Biochemist: Which surface of the target does this nanobody cover? The target is a BolA family transcriptional regulator from Pseudomonadota.

Its sequence is: MTADQIHTRLHDALQPTTLQVQDDSHLHAGHAGAREGRHFSVQISSPRFAGLARVARHRLVYDALGPLAAQGVHALAIVAKAPGEA

The starting nanobody is: QVQLQESGGGLVQPGGSLRLSCAASGFTFDDYKDSWVRQAPGEGREWVSSIFSDGGGTYYADSVKGRFTIARDNVKNTLYLLMDSLKSDDTAVYYCAREVILDDSPSEFYWGQGTQVTVSS

Co-folded model of the target and the binder:
């Protein structure tokens, strides 16, 4: 799965006010105990997150990705906020 | 010092069962997503199953649905994978992983060292 595919899925499912998706796989290559695989950073602001605890917001992100999240070797570093949150 | 430590792997015949454990220690946050990921020899990693710390759902790869069960014991801070009806295709090193979910920072990811599961007749 690519960063562009992730961006499209999240944009369509969550109607974000801001959305950044970055492929960070190269930043994790040297860590002891870290396993090779794709790593993505997601910064997303969406009205869908208003009133939700942070675990529920992360679950919405993973559910929007559906089968793509099921590929399992990817780590998503997620920051999920409602609009107007700092 | 945060740590994830897998155990319970071994050699089993096709159709057999195993229970994997992943002991988590040193974590100071309550919000996380825990996963099992496996890697067969010469293959890429394959996601197996995930569970969220708030009890909001369990998720399985199609290849293991109906055969594997993910569970957590929050008192012991331990993640389990109950594997039934094992097949030769399930042979792999099994890793547990924890995504720590934070408010104003990117999620942090931690991996265990892996435990070998071998399914052979």
């Amino acid at each position: 799965m690519t960063a562009d595919q992730i961006h499209t899925r999240l944009h369509d499912a969550l109607q974000p006010t801001t959305l950044q998706v970055q492929d960070d796989s190269h930043l994790h290559a040297g860590h002891a105990g870290a396993r090779e695989g794709r790593h993505f950073s997601v910064q997303i602001s969406s009205p869908r997150f208003a009133g939700l605890a942070r675990v529920a917001r992360h679950r919405l992100v993973y559910d929007a990705l559906g089968p793509l999240a099921a590929q399992g070797v990817h780590a998503l570093a997620i920051v999920a906020k409602a609009p107007g949150e700092a | 010092q945060v740590q994830l430590q897998e155990s319970g792997g071994g050699l089993v015949q096709p159709g057999g069962s195993l229970r994997l454990s992943c002991a988590a220690s040193g974590f100071t946050f309550d919000d996380y997503k825990d996963s099992w990921v496996r890697q067969a020899p010469g293959e890429g990693r394959e996601w197996v199953s995930s569970i969220f710390s708030d009890g909001g759902g369990t998720y399985y790869a199609d290849s293991v649905k109906g055969r594997f069960t993910i569970a957590r014991d929050n008192v012991k801070n331990t993640l389990y994978l109950l594997m039934d009806s094992l097949k030769s295709d399930d042979t792999a090193v099994y890793y547990c992983a924890r995504e720590v979910i934070l408010d104003d920072s990117p999620s942090e990811f931690y991996w265990g060292q892996g435990t070998q599961v071998t399914v052979s007749s």

Structural biologist: It covers a helical face bearing target R54, V55, H58, R59, Y62 and D63, a strand from A75 to V79, and nearby loops. Numbering is sequential along each chain, with no antibody scheme. Every structure and binding outcome here is predicted, not measured.

Biochemist: What does the binder mutant G56->R/I101->Y do?

Structural biologist: G56 in CDR2 grazes target R59, and I101 in CDR3 rests against target R54, V55 and H58. The prediction is essentially unchanged, so the starting design stays. Tyrosine keeps the same partners and arginine leans on target R59, while a few contacts elsewhere disappear, perhaps cancelling any gain.

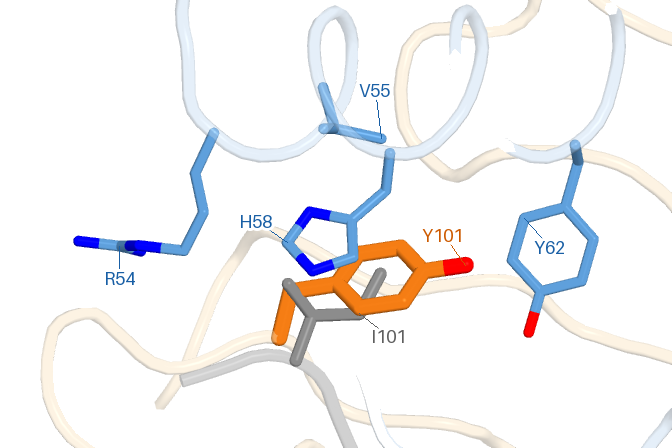
I101->Y beside target R54, V55, H58 and Y62, with the old side chain gray, the new one orange and target residues blue. Only one of the repeated predictions is pictured each time, with dashes for its possible hydrogen bonds; the discussion ignores those that don't recur across predictions.

Biochemist: What about D54->N/F109->D?

Structural biologist: D54 in CDR2 touches target V55 and forms a salt bridge with R59, while F109 in CDR3 lies along target A75, L76 and A77. The mutant is computed to be unfavorable. It has no reliable placement; losing the salt bridge may contribute, but the two mutations cannot be separated.

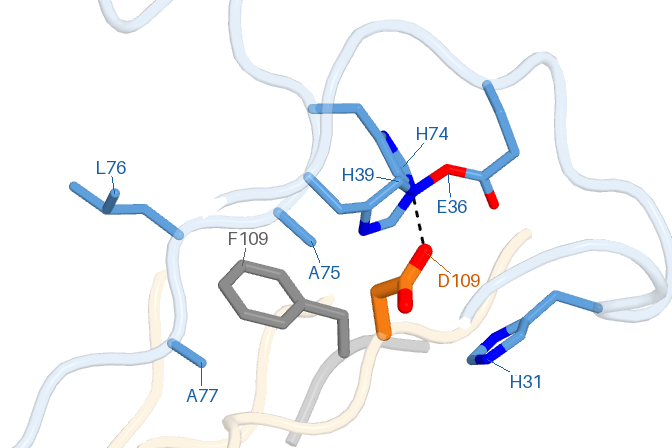
F109->D near target H74, A75, L76 and A77.

Biochemist: And F52->V/D103->Q?

Structural biologist: F52 in CDR2 covers target V55, H58, R59 and Y62, and D103 in CDR3 pairs with target R54. This mutant comes out far behind in the prediction. Its binding geometry is uncertain, though it plausibly suffers from giving up both surface and a charge opposite the target's arginines.

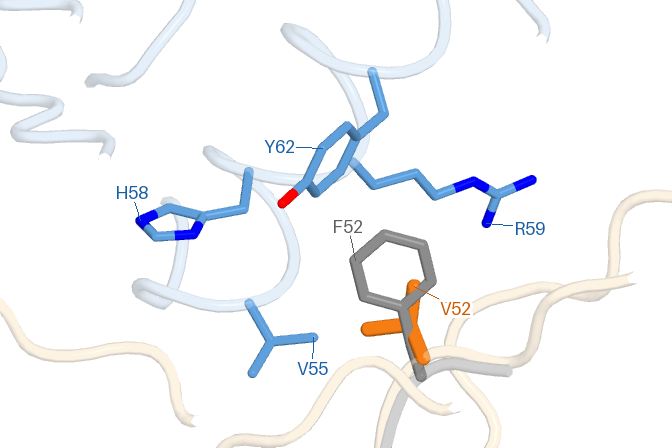
F52->V facing target V55, H58, R59 and Y62.

Biochemist: How does F52->V/F109->V fare?

Structural biologist: These binder rings sit against the target's helix and strand, respectively. Replacing both is computed to be strongly unfavorable. No dependable arrangement emerges, but valine may lose packing while offering no polar interaction in return.

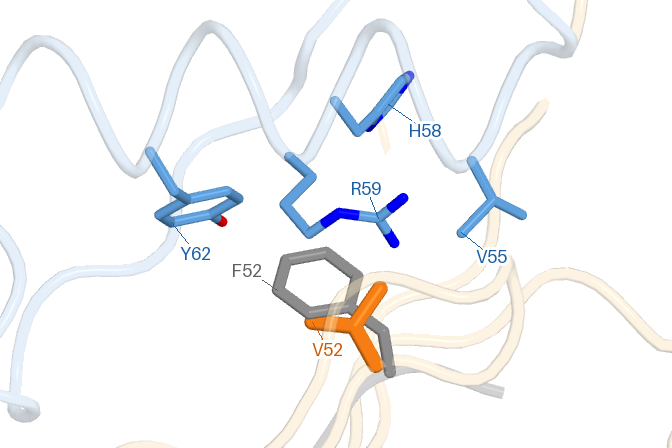
F52->V laid onto the earlier design's pose, beside target V55, H58, R59 and Y62.

Biochemist: What happens with I101->Q/S107->D?

Structural biologist: I101 contacts target R54, V55 and H58, while S107, also in CDR3, hydrogen-bonds to the backbone of target I78. The prediction puts the pair far behind. The new contacts are unclear; glutamine may be too polar for its patch, or aspartate may fit poorly against the strand.

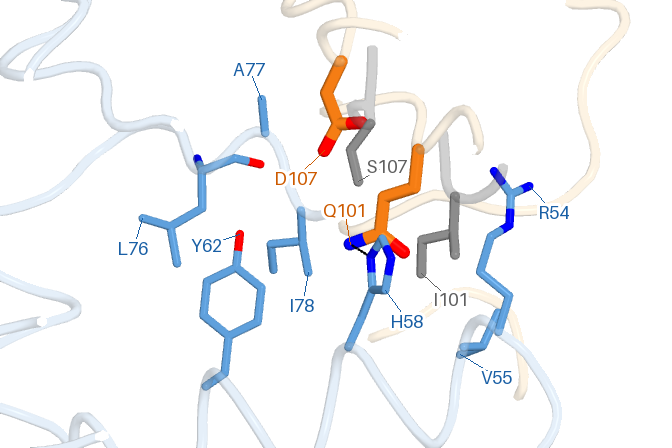
I101->Q/S107->D with target R54, V55, H58, L76 and I78.

Biochemist: And K33->I/D54->V?

Structural biologist: K33 in CDR1 leans on target Y62, and D54 meets target V55 and R59. This combination is computed to be unfavorable. The binder cannot be placed with confidence, but valine cannot form a salt bridge to arginine, which may matter.

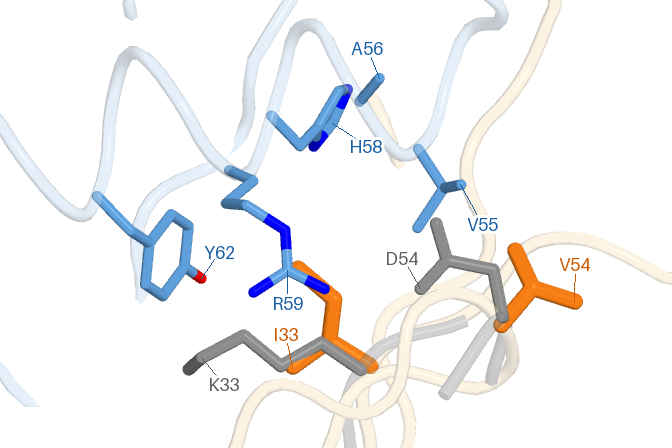
K33->I/D54->V near target V55, H58, R59 and Y62.

Biochemist: What about F29->S/K33->M/Y59->K?

Structural biologist: F29 in CDR1 makes no consistent target contact, K33 touches target Y62, and Y59 in CDR2 hydrogen-bonds to target D63. The mutant comes out ahead in the prediction and becomes the best design so far. S29 stays off the interface, M33 keeps the Y62 contact, and K59 forms a salt bridge with target D63. That pairing, or an uncharged neighbor for the target's ring, may help, though no mutation is isolated.

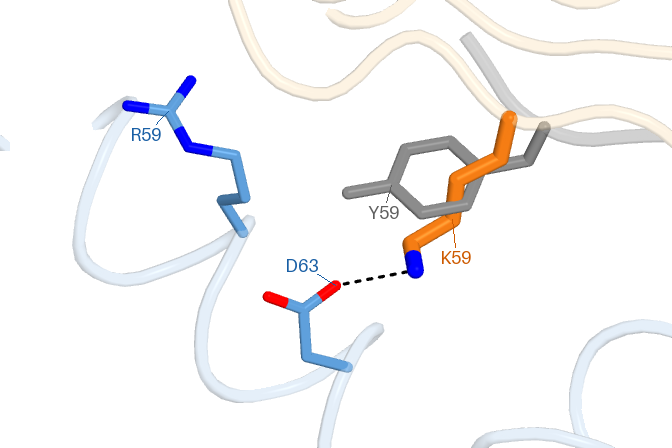
Y59->K beside target R59 and D63.

Biochemist: From there, what does G56->D/K59->Y/S107->D do?

Structural biologist: G56 skims target R59, K59 pairs with target D63, and S107 hydrogen-bonds to the backbone of target L76 and I78. The result is computed to be unfavorable. D56 hardly engages, Y59 hydrogen-bonds to target D63 and touches A70, and D107 only brushes the strand. Losing the strand bonds and the salt bridge probably costs; unlike serine, charged aspartate has no side-chain hydrogen to donate.

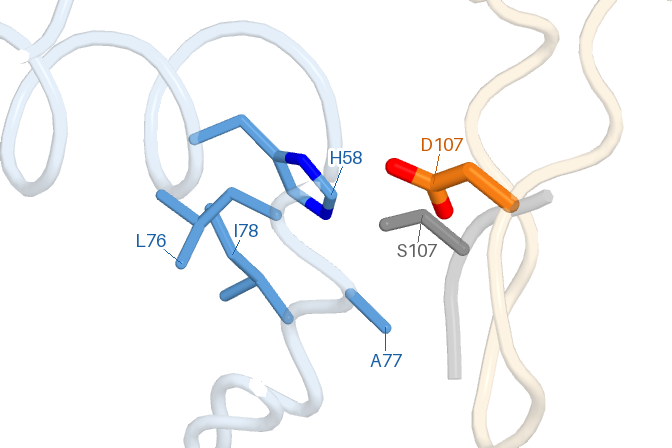
S107->D beside target H58, L76, A77 and I78.

Biochemist: How about D54->T/I101->L?

Structural biologist: D54 pairs with target R59, and I101 sits against target R54, V55 and H58. The mutant falls far behind in the prediction. With no trustworthy pose, the cause could be the missing charge, leucine's different branching, or both.

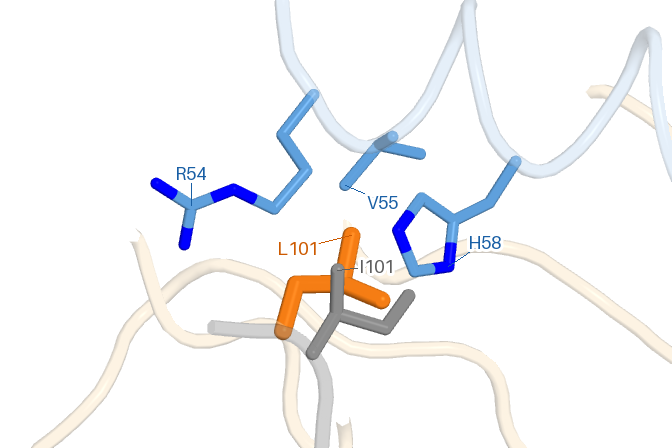
I101->L against target R54, V55 and H58.

Biochemist: And E99->H/F109->D?

Structural biologist: E99 in CDR3 touches and hydrogen-bonds to target Y62, while F109 covers target H74, A75 and L76. The pair is computed to be favorable and is carried forward. H99 hydrogen-bonds to target H58 and Y62 and contacts I78. D109 retains target A75 and bonds to the L76 backbone, while binder framework residues R45 and W111 gain hydrogen bonds to target H74. This wider polar network may explain the gain. F109->D loses alongside D54->N, so its company evidently matters.

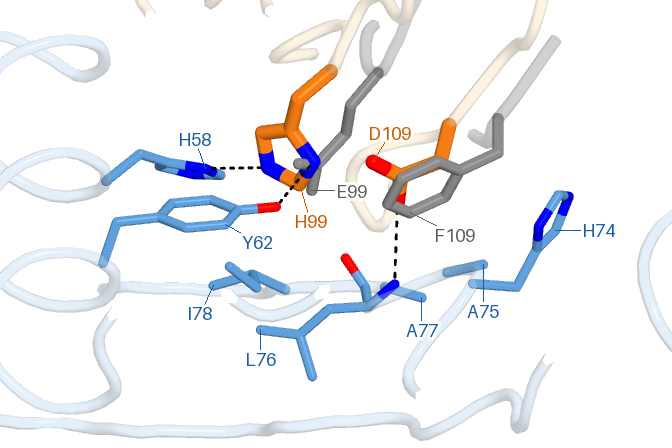
E99->H/F109->D among target H58, Y62, H74, A75, L76 and I78.

Biochemist: What does M33->W/D54->Q/G57->D do to that design?

Structural biologist: M33 touches target Y62, D54 meets target V55 and R59, and G57 in CDR2 just reaches R59. Together the mutations are computed to be strongly unfavorable. The complex is too uncertain to interpret; crowding by tryptophan and the lost salt bridge are possibilities.

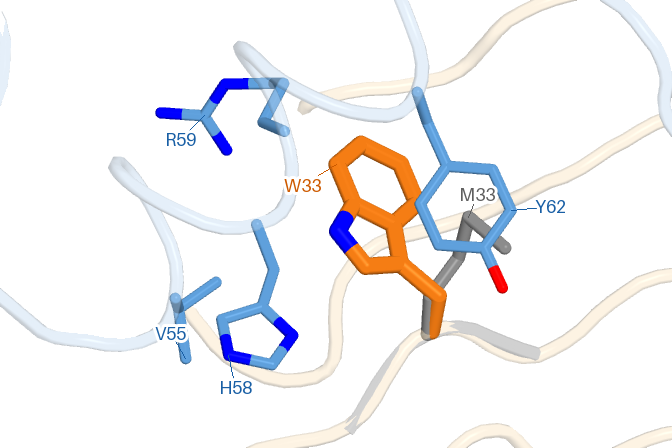
M33->W overlaid on the earlier design's pose, with target V55, H58, R59 and Y62.

Biochemist: What about D103->R/D109->M?

Structural biologist: D103 forms a salt bridge with target R54, and D109 touches target A75 and bonds to the L76 backbone. This mutant comes out far behind in the prediction. R103 makes a backbone hydrogen bond with target R54 but brings two positive charges together. M109 keeps only the A75 contact, and binder H99 shifts a hydrogen bond from target H58 to L76. Repulsion and a disturbed network are likely reasons.

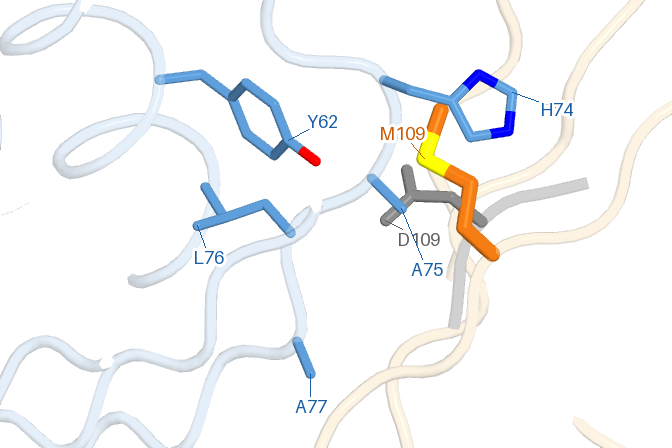
D109->M near target Y62, H74, A75, L76 and A77.

Biochemist: And S105->D/P106->D?

Structural biologist: In CDR3, S105 lightly brushes target I78 and V79, and P106 rests on target A77 and V79. The change is computed to be heavily unfavorable. No convincing pose results, but proline's nonpolar ring and stiffness may suit this greasy stretch better than two acids.

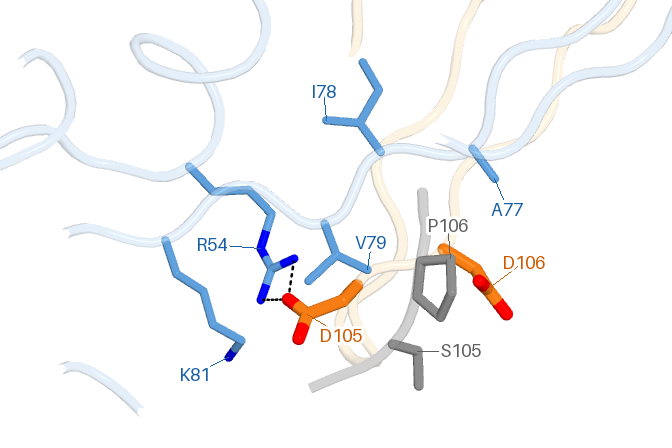
S105->D/P106->D beside target R54, A77, I78, V79 and K81.

Biochemist: How does F52->D/D103->E fare?

Structural biologist: F52 lies against target V55, H58 and R59, and D103 pairs with target R54. The prediction puts this mutant ahead, making it the best design so far. D52 keeps the V55 contact and adds a salt bridge to target R59, while binder M33 now also reaches target H58 and R59. E103 still touches R54, without the salt bridge. Charge pairing at position 52 may compensate for the ring as valine cannot, although the credit cannot be divided.

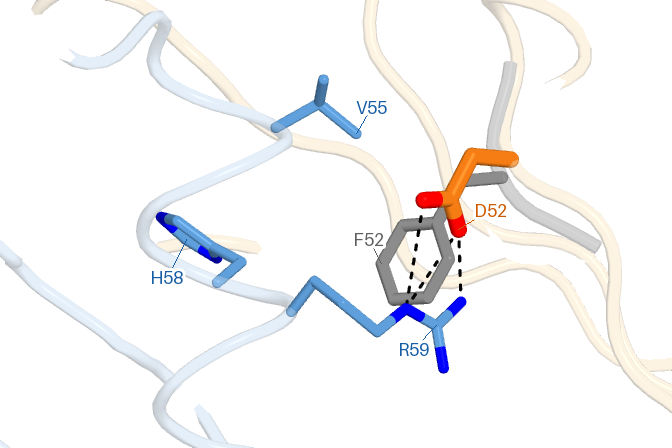
F52->D facing target V55, H58 and R59.

Biochemist: What happens with M33->R/H99->E/D109->F?

Structural biologist: M33 spans target V55, H58, R59 and Y62; H99 links target H58, Y62 and I78; and D109 bonds to target L76. The mutant is computed to be strongly unfavorable. Its contacts are unresolved, but it may undo the polar network while putting positive charge near target R59.

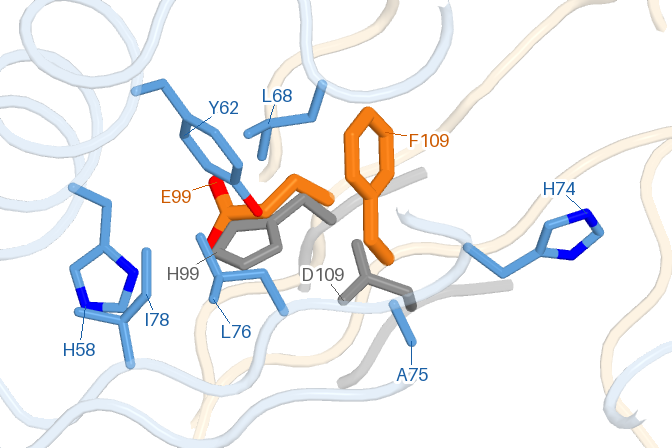
H99->E/D109->F with target H58, Y62, A75, L76 and I78.

Biochemist: And S107->I/D109->I?

Structural biologist: Both original residues hydrogen-bond to the target's backbone, S107 at L76 and I78, and D109 at L76. The pair lands far behind in the prediction. Placement is unreliable, plausibly because isoleucine side chains cannot hydrogen-bond to the strand.

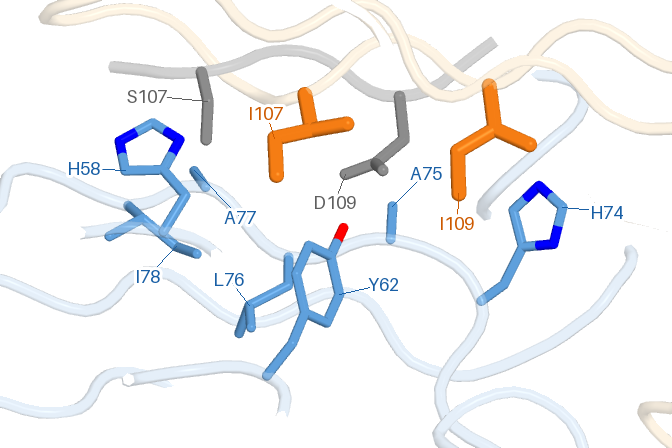
S107->I/D109->I along target A75, L76, A77 and I78.

Biochemist: What about S50->W/D52->W/S107->F?

Structural biologist: S50 in CDR2 grazes target R59, D52 engages target V55 and R59, and S107 bonds to the strand. This set is computed to be very unfavorable. There is no credible pose to inspect; three large rings could crowd the interface while removing polar contacts.

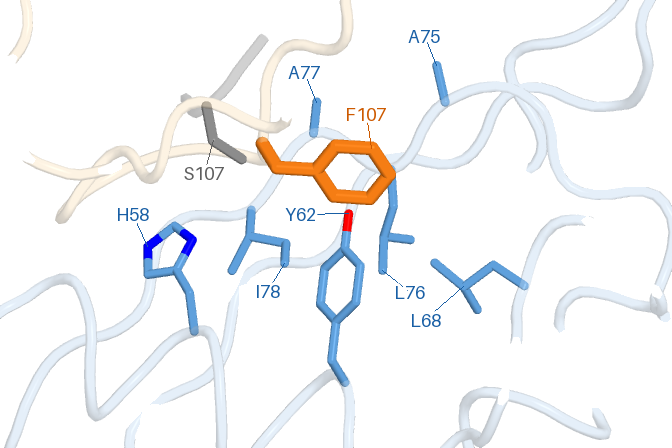
S107->F placed on the earlier design's pose, near target H58, Y62, L76 and I78.

Biochemist: Which design is best overall?

Structural biologist: The one carrying F29->S/K33->M/F52->D/Y59->K/E99->H/D103->E/F109->D, which comes out far ahead of the start in the prediction, with a confidently modelled interface.

Its sequence is: QVQLQESGGGLVQPGGSLRLSCAASGFTSDDYMDSWVRQAPGEGREWVSSIDSDGGGTKYADSVKGRFTIARDNVKNTLYLLMDSLKSDDTAVYYCARHVILEDSPSEDYWGQGTQVTVSS

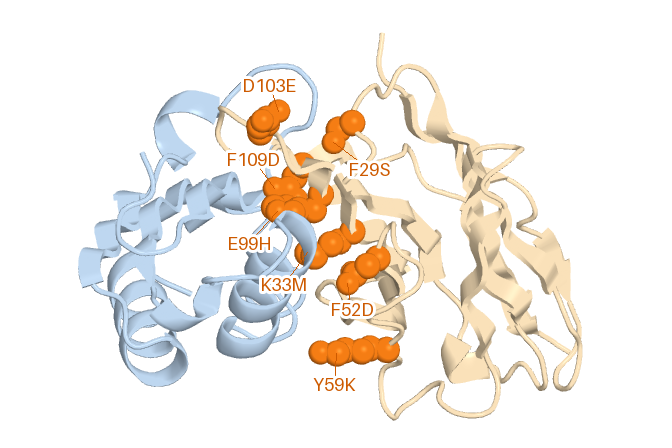
The whole final complex, with the target pale blue, the binder pale orange and side chains that differ from the start as orange spheres.

Biochemist: So what does this target want from a binder?

Structural biologist: On the helix, the predictions favor complementary charges: binder acids at 52 and 54 near target R59, acids at 31 and 103 near target R54, and lysine at 59 opposite target D63. Binder M33 and I101 supply nonpolar packing around target V55 and H58, while histidine at 99 hydrogen-bonds to target H58 and Y62.

Along the strand, they favor small polar side chains that bond to the backbone, namely binder S107 and D109, with P106 against target A77 and V79. Framework R45 and W111 hold target H74 nearby.

Because the mutations come in groups, these preferences are inferences. Still, the predictions argue against removing binder D54, putting arginine at 33 or 103, replacing S107 with an acid or a bulky group, making 105 and 106 acidic, or trading D109 for a hydrophobic residue.